Biochemist: The target is the NAD(P)-binding domain protein of Helicobacter pylori tetrahydrofolate dehydrogenase/cyclohydrolase.

Target sequence: MNNLNPEIVEFLHKNNKKMIIEKASNKELELLKDANFKQNIRASLDHDAIAHILKRHGVNSVNVKNGEIPVTNEDIANYRYIINNADAIIRTLDKYDKEAITAFKQINGYAVVVEQAINKKNELALKTMYKNNGSYKNNEVYKAFSSTSLDADAKVRHRLSSYSGAEKNNT

Starting minibinder: QSYPSSLILNRKLRRLLQRAARRVAADGEKLSELPPEERRIFEHFKYFEALVDRGEIEPRYDPKTDLLIFPPPKGAASQ

In silico complex, binder last:
Amino acid sequence: MNNLNPEIVEFLHKNNKKMIIEKASNKELELLKDANFKQNIRASLDHDAIAHILKRHGVNSVNVKNGEIPVTNEDIANYRYIINNADAIIRTLDKYDKEAITAFKQINGYAVVVEQAINKKNELALKTMYKNNGSYKNNEVYKAFSSTSLDADAKVRHRLSSYSGAEKNNT
Amino acid sequence: QSYPSSLILNRKLRRLLQRAARRVAADGEKLSELPPEERRIFEHFKYFEALVDRGEIEPRYDPKTDLLIFPPPKGAASQ
């Protein structure tokens, strides 16, 4: 259990600080095992991510005006819980083409999406977080990366298995 | 109506598609705001992805050619 809360999120944001949160989970390490990535990676949260998320996905953002549910400091404070309890985690690329993973958590009629990327300090840094109405399986990142990532070849088969039900077993 | 018989993605096209999808989903960009190459591959993919979602086709990867192949649809909708 980490000590991250909305007050700490605000502190990091206002004071241009970074926090190392925790070691990457076994699930994150397993997913990253197929890429050039060191296993001792730790999750981090910095002020740039907080500022970006609130600007792009917060209450007054264009994306919320266009149908997203707002992301709050409380949501950001819970980002590791969301990842660790996600319904799907896949390999992706961030907006700078850095190796990333994206977690999707379904919460009733909406999904929370959390993107983390590897940085030069071997940290799994939070990059963005947003909430979309509807199933996470309709998310365009989920569809494109699940279908086209060669690092996720088993995940492509895995995804198809989910779509077809329980019997997608090649023996 | 006739659609391309298949969708064949090399590494470059997979990367263009991935970038387009991120622009649409995470950055909130409209299709009209995408670079033309990204828009074209994204729209082409959307057609085949709908078939995958319905279970009508199954993509396969050929490691010898490094191509991801979405075959044409079959079954009752076939001509």

All structures and binding effects here are predicted by computation rather than measured in a laboratory.

The first candidate substitutes R to W at position 15 of the binder, where the first helix rests against target L93. Is predicted binding gained or reduced?

Structural biologist: Reduced, so the starting design remains the baseline. W15 only grazes L93. Arginine's flexible chain probably fits along that leucine better than a rigid ring does.

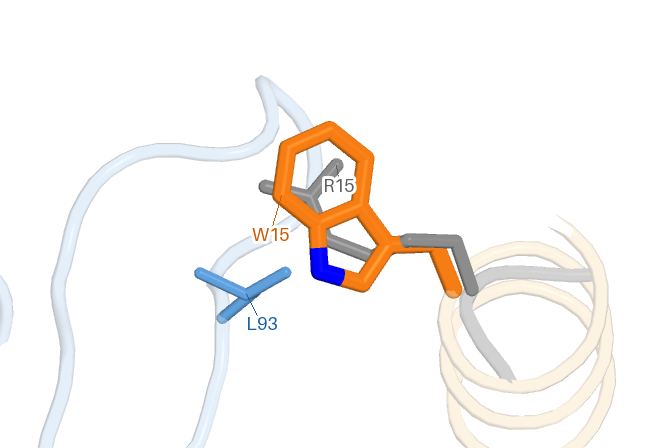
R to W at position 15 beside target L93, with the old side chain gray, the new one orange and target residues blue. Only one of the repeated predictions is pictured each time, with dashes for its possible hydrogen bonds; the text counts only contacts that most of the models share.

Biochemist: Next come F to Y at position 42, F to L at 45, E to Y at 58 and F to V at 70. F42 touches target E140, F45 covers target K143, A144 and S147, F70 grazes S147, and E58 has no lasting contact. Could this cost the binder some predicted grip?

Structural biologist: Yes, a great deal, and no reliable binding mode emerges. Leucine may cover the target helix less well than F45 does, but the substitutions can't be judged separately.

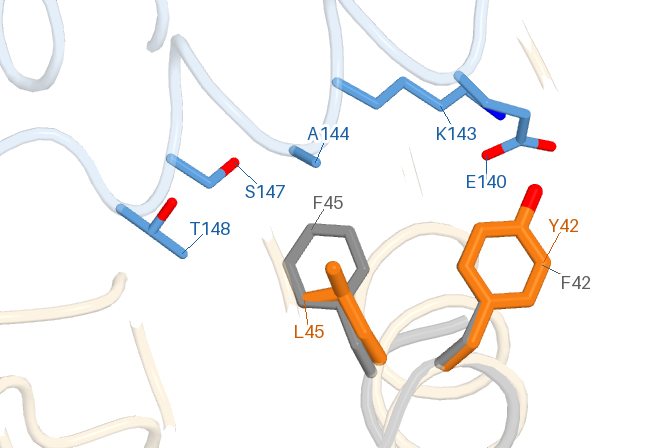
F to L at 45 and F to Y at 42, overlaid on the baseline pose near target E140, K143, A144 and S147.

Biochemist: Take A to S at position 21, A to L at 25, E to D at 49 and F to Y at 70. Both alanines touch target E140, A25 also meets V141, E49 lies against K143, and F70 brushes S147. Is the prediction beneficial, detrimental or neutral?

Structural biologist: Strongly detrimental, with the binder's placement uncertain. Alanines let helices approach closely, so leucine may crowd the junction.

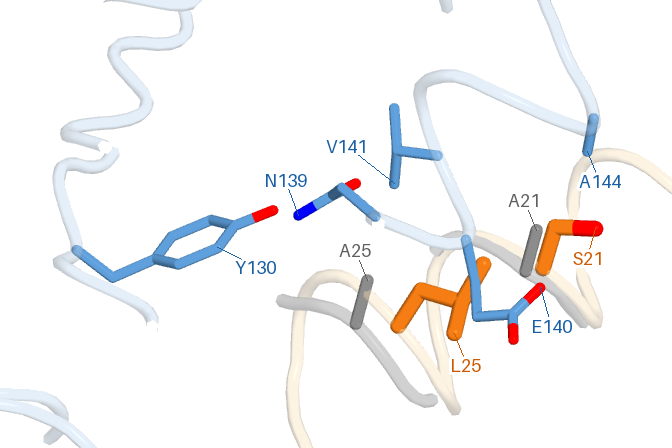
A to L at 25 and A to S at 21, overlaid on the baseline pose near target E140 and V141.

Biochemist: A26 sits against target Y130 and hydrogen-bonds to H57 through its backbone. Does A to F at position 26 raise or lower predicted binding?

Structural biologist: It lowers it sharply, leaving no dependable complex. A backbone this close to the target probably leaves no room for a phenyl ring.

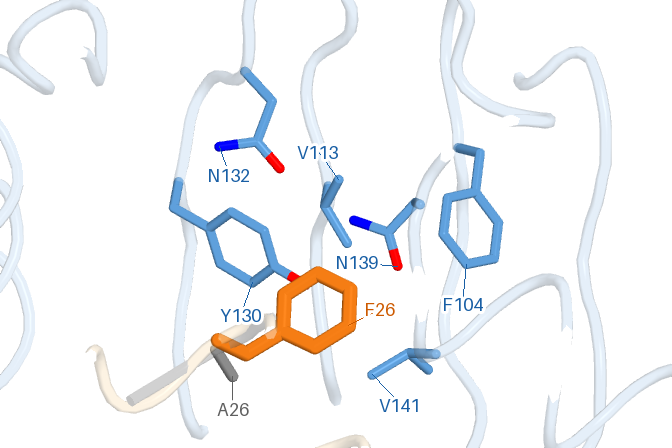
A to F at 26, overlaid on the baseline pose near target F104, V113 and Y130.

Biochemist: Now A to T at position 25, F to R at 45, L to F at 68 and F to L at 70. A25 meets target E140 and V141, F45 covers K143, A144 and S147, L68 touches T148, and F70 skims S147. Could the modelled grip suffer?

Structural biologist: Yes, it loosens. The binder repositions, T25 meets target Y130 and V141, and R45, F68 and L70 hold no lasting contact. Binder Q18 reaches target A144 and binder E49 forms a salt bridge with K143, but these apparently can't offset the lost packing.

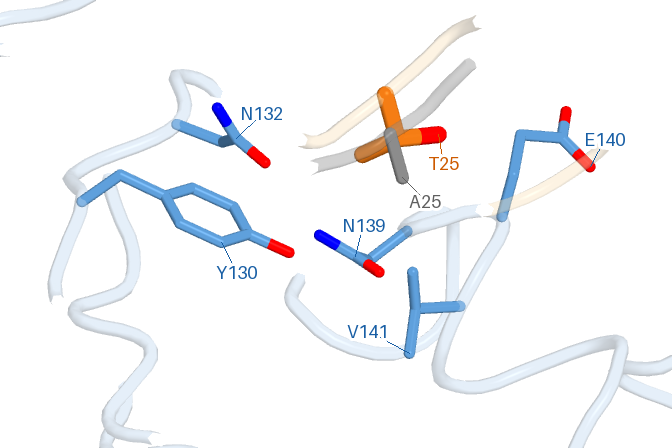
A to T at 25 near target Y130, E140 and V141.

Biochemist: E37, in the binder's second helix, has no consistent target partner. Which predicted label fits E to G at position 37: beneficial, detrimental or neutral?

Structural biologist: Severely detrimental, with no trustworthy placement. Contacts don't explain it. Glycine may destabilize the helix that presents F42 and F45.

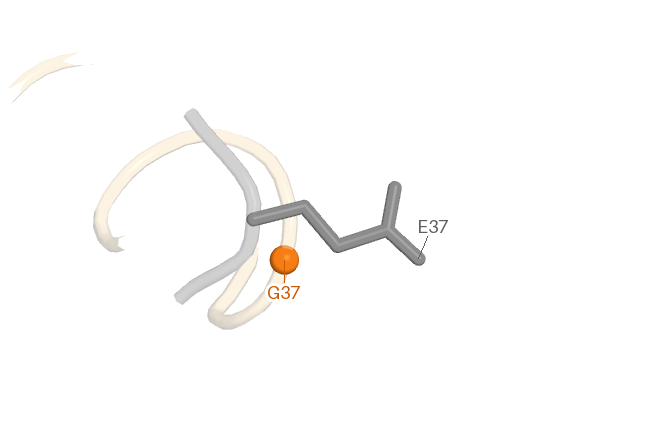
E to G at 37, with no target residue close enough to draw.

Biochemist: Consider Q to M at position 18, F to L at 42, F to Y at 45 and V to T at 52. Q18 touches target F145 and hydrogen-bonds to T148, F42 meets E140, F45 covers K143, A144 and S147, and V52 has no regular partner. Is computed binding gained or reduced?

Structural biologist: Greatly reduced, and the docking is uncertain. Methionine can't reproduce glutamine's hydrogen bonding, which may contribute.

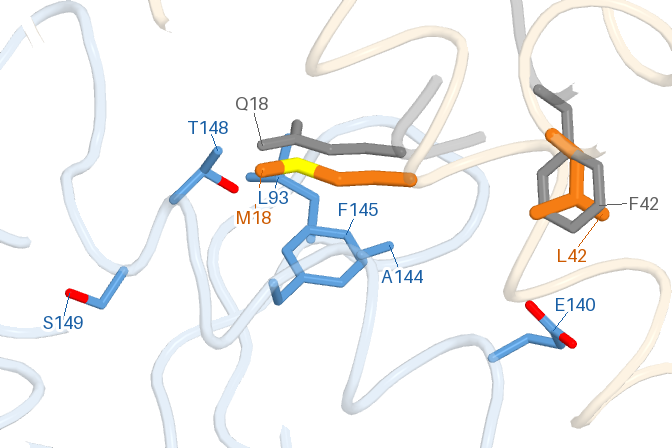
Q to M at 18 and F to L at 42 near target E140, F145 and T148.

Biochemist: Then R to Q at position 14, L to F at 17, A to Y at 25 and V to I at 52. R14 touches target T148 and L150, L17 brushes A144 and T148, A25 meets E140 and V141, and V52 lacks a partner. Might the predicted hold weaken?

Structural biologist: Yes, drastically, with no convincing bound arrangement. Crowding by Y25 is plausible, though untested alone.

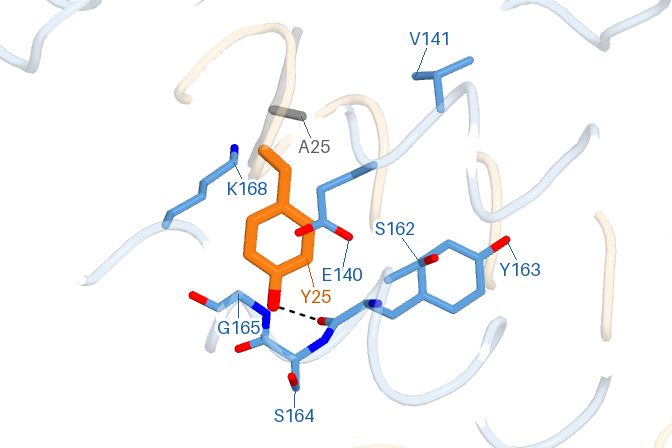
A to Y at 25 near target E140, V141 and Y163.

Biochemist: This candidate has R to L at position 15, A to K at 26, F to L at 45 and Y to F at 61. In order, the originals contact target L93; H57 and Y130; K143, A144 and S147; and L150. Is it expected to be beneficial, detrimental or neutral?

Structural biologist: Highly detrimental, and the complex is poorly defined. Lysine may overfill position 26 as phenylalanine seemed to, though any of the others could contribute.

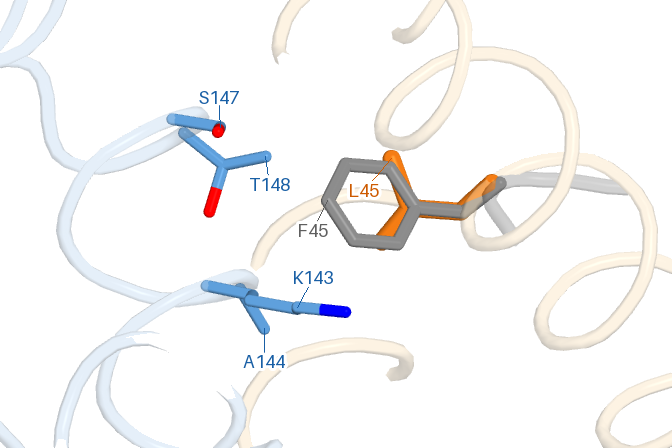
F to L at 45, overlaid on the baseline pose near target K143, A144 and S147.

Biochemist: Next are L to K at position 9, K to I at 46, E to R at 49 and D to H at 66. K46 forms a salt bridge with target E140, E49 touches K143, and L9 and D66 graze T148 and L150, respectively. Does predicted binding rise or fall?

Structural biologist: It falls steeply, with no credible docking. Losing the salt bridge and putting a positive charge beside target K143 could both hurt.

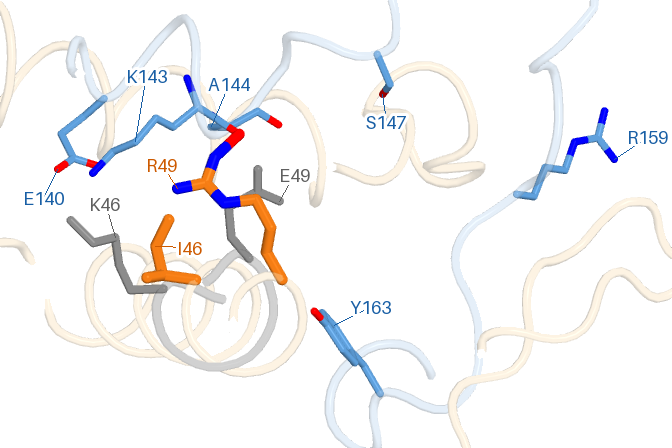
E to R at 49 and K to I at 46 near target E140, K143 and R159.

Biochemist: Take R to L at position 19, D to V at 27, D to N at 66 and F to Q at 70. R19 pairs with target D97, and D27 holds R56 by a salt bridge and a backbone hydrogen bond. D66 skims target L150, and F70 skims S147. Could that cost modelled grip?

Structural biologist: Yes, heavily, and the binding mode is unresolved. Leucine and valine can't form salt bridges, which is a possible cause.

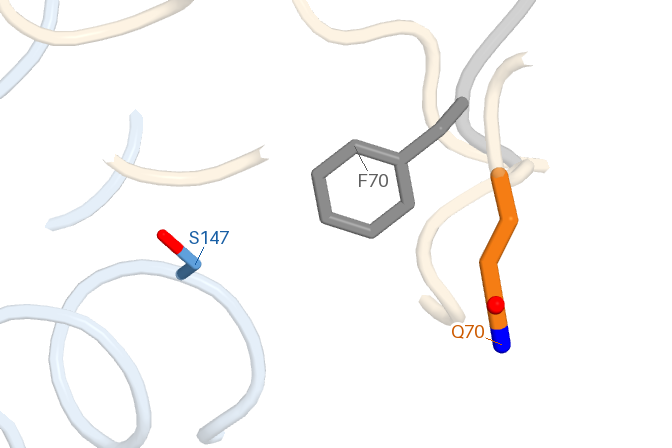
F to Q at 70, overlaid on the baseline pose near target S147.

Biochemist: Now L to I at position 17, Q to I at 18, R to V at 22 and F to Y at 45. L17 brushes target A144 and T148, and Q18 engages F145 and T148. R22 lies along D94, K95 and V141 and pairs with E115, while F45 covers K143, A144 and S147. Beneficial, detrimental or neutral, as predicted?

Structural biologist: Detrimental. The binder settles differently, with I17 keeping its light contacts, I18 meeting target T92 and A144, and V22 retaining only V141. Y45 hydrogen-bonds to S147 and the K143 backbone, and binder R15 pairs with target E99, but binder A25 and F42 leave E140. The new bonds probably can't replace what Q18 and R22 supplied.

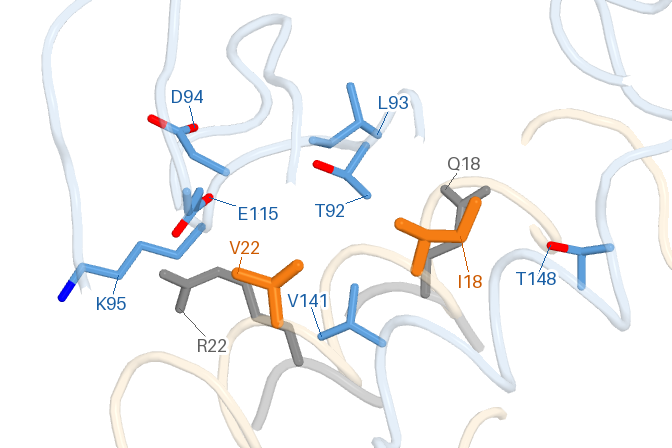
R to V at 22 and Q to I at 18 near target D94, E115, V141 and T148.

Biochemist: Here are Q to E at position 18, A to L at 25, D to E at 27 and E to Q at 58. Q18 engages target F145 and T148, A25 meets E140 and V141, D27 pairs with R56, and E58 has no settled partner. Is expected binding gained or reduced?

Structural biologist: Much reduced, without a reliable placement. Crowding at 25 is again a suspect, though not isolated.

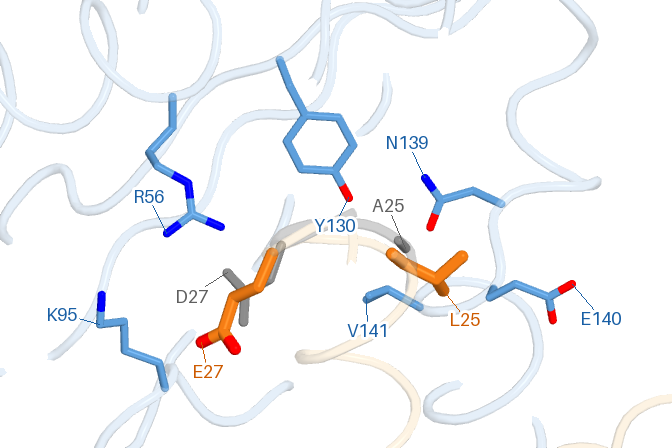
A to L at 25 and D to E at 27, overlaid on the baseline pose near target R56, E140 and V141.

Biochemist: E49, in the second helix, lies against target K143. Could E to Y at position 49 cost predicted grip?

Structural biologist: No, it tightens greatly, and this candidate becomes the baseline. Y49 still touches K143, while binder R14 and Y61 lose target L150. The contacts alone don't explain the gain, but an aromatic ring may offer lysine's long chain and charged tip a better surface.

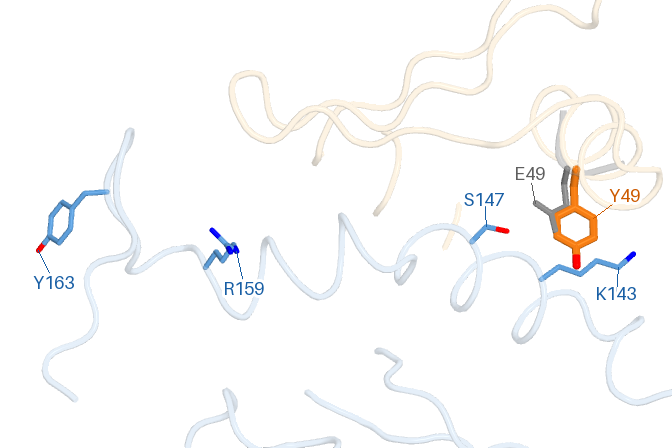
E to Y at 49 near target K143, S147, R159 and Y163.

Biochemist: On that baseline come L to P at position 31, R to Q at 40, D to E at 53 and R to Y at 60. None of the originals stays in touch with the target. Is the prediction beneficial, detrimental or neutral?

Structural biologist: Beneficial, and all four carry forward. The binder's position adjusts, yet none of the new residues holds a target contact. The effect may be indirect, perhaps through proline stiffening its loop, but no single substitution can be credited.

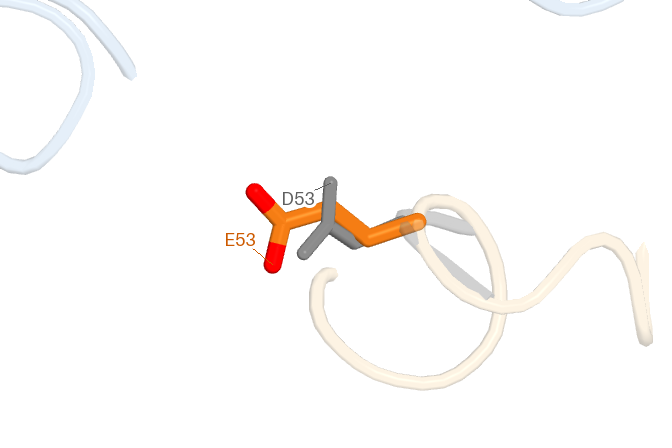
D to E at 53, with the old binder overlaid on the new pose and no target residue close enough to draw.

Biochemist: Next, L to F at position 9, R to K at 14, D to E at 27 and P to V at 59. R14 touches target T148, L9 grazes it, D27 now only brushes R56 and N63, and P59 lacks a partner. Is predicted binding gained or reduced?

Structural biologist: Sharply reduced, with no dependable complex. These modest contacts don't reveal why; the binder's own fold may be disturbed.

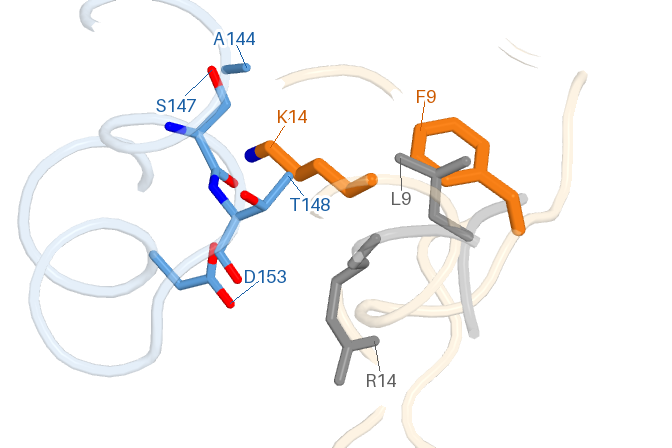
R to K at 14 and L to F at 9, overlaid on the baseline pose near target A144, S147 and T148.

Biochemist: R15 still rests against target L93. Could R to E at position 15 loosen the modelled grip?

Structural biologist: Yes, it loosens. E15 keeps no lasting contact, and the binder moves. As with tryptophan, lost packing against L93 is a likely cause, and nearby target D97 may also repel glutamate.

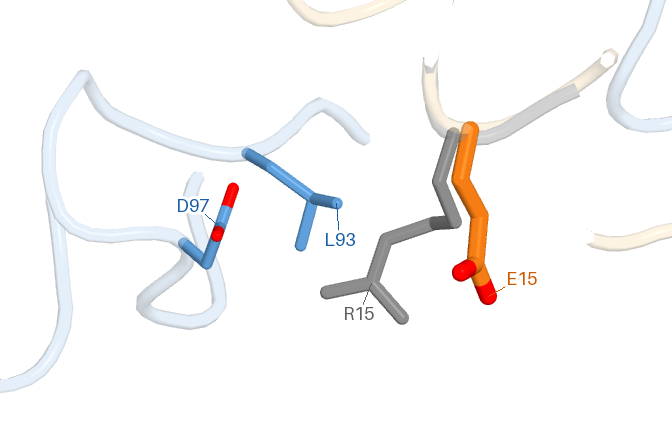
R to E at 15 near target L93 and D97.

Biochemist: Take R to W at position 19, A to G at 25, D to L at 27 and Y to L at 60. R19 now just skims target D97, A25 meets E140 and V141, D27 brushes R56 and N63, and Y60 has no regular partner. Is the predicted effect beneficial, detrimental or neutral?

Structural biologist: Strongly detrimental, with the placement in doubt. Glycine removes alanine's contacting methyl and may weaken the helix, though the other substitutions could share responsibility.

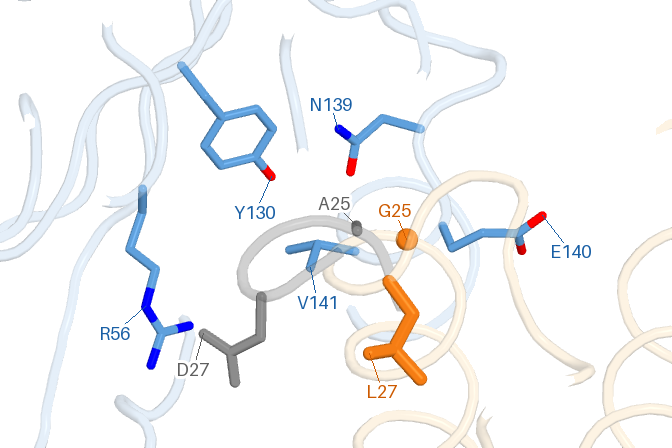
A to G at 25 and D to L at 27, overlaid on the baseline pose near target R56, E140 and V141.

Biochemist: Which design is best overall?

Structural biologist: The one combining Y49 with P31, Q40, E53 and Y60. It is predicted to bind far better than the start, with a confidently modelled interface.

Final sequence: QSYPSSLILNRKLRRLLQRAARRVAADGEKPSELPPEERQIFEHFKYFYALVERGEIEPYYDPKTDLLIFPPPKGAASQ

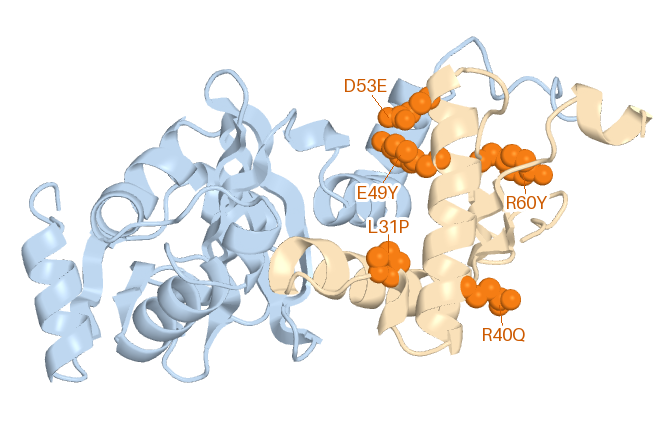
The whole final complex, with the target pale blue, the binder pale orange and side chains differing from the start as orange spheres.

Biochemist: What does this target want from a binder?

Structural biologist: The predictions favor two helices gathered around the target's stretch from E140 to T148. In the first, small alanines at 21, 25 and 26 fit against target E140, V141 and Y130. Q18 hydrogen-bonds to T148, R22 pairs with E115, and R15 lies along L93. The second helix offers aromatic rings: F42 to target E140, F45 to K143, A144 and S147, and Y49 to K143. Binder R14 and L68 also meet target T148, and L17 meets A144.

Single substitutions give the firmest guidance: the predictions favor tyrosine over glutamate at 49 and arginine over tryptophan or glutamate at 15, and disfavor a bulky ring at 26 or glycine at helical position 37. Keeping A25, F45 and the polar side chains at 18 and 22 also looks favorable, but that evidence comes only from combined substitutions.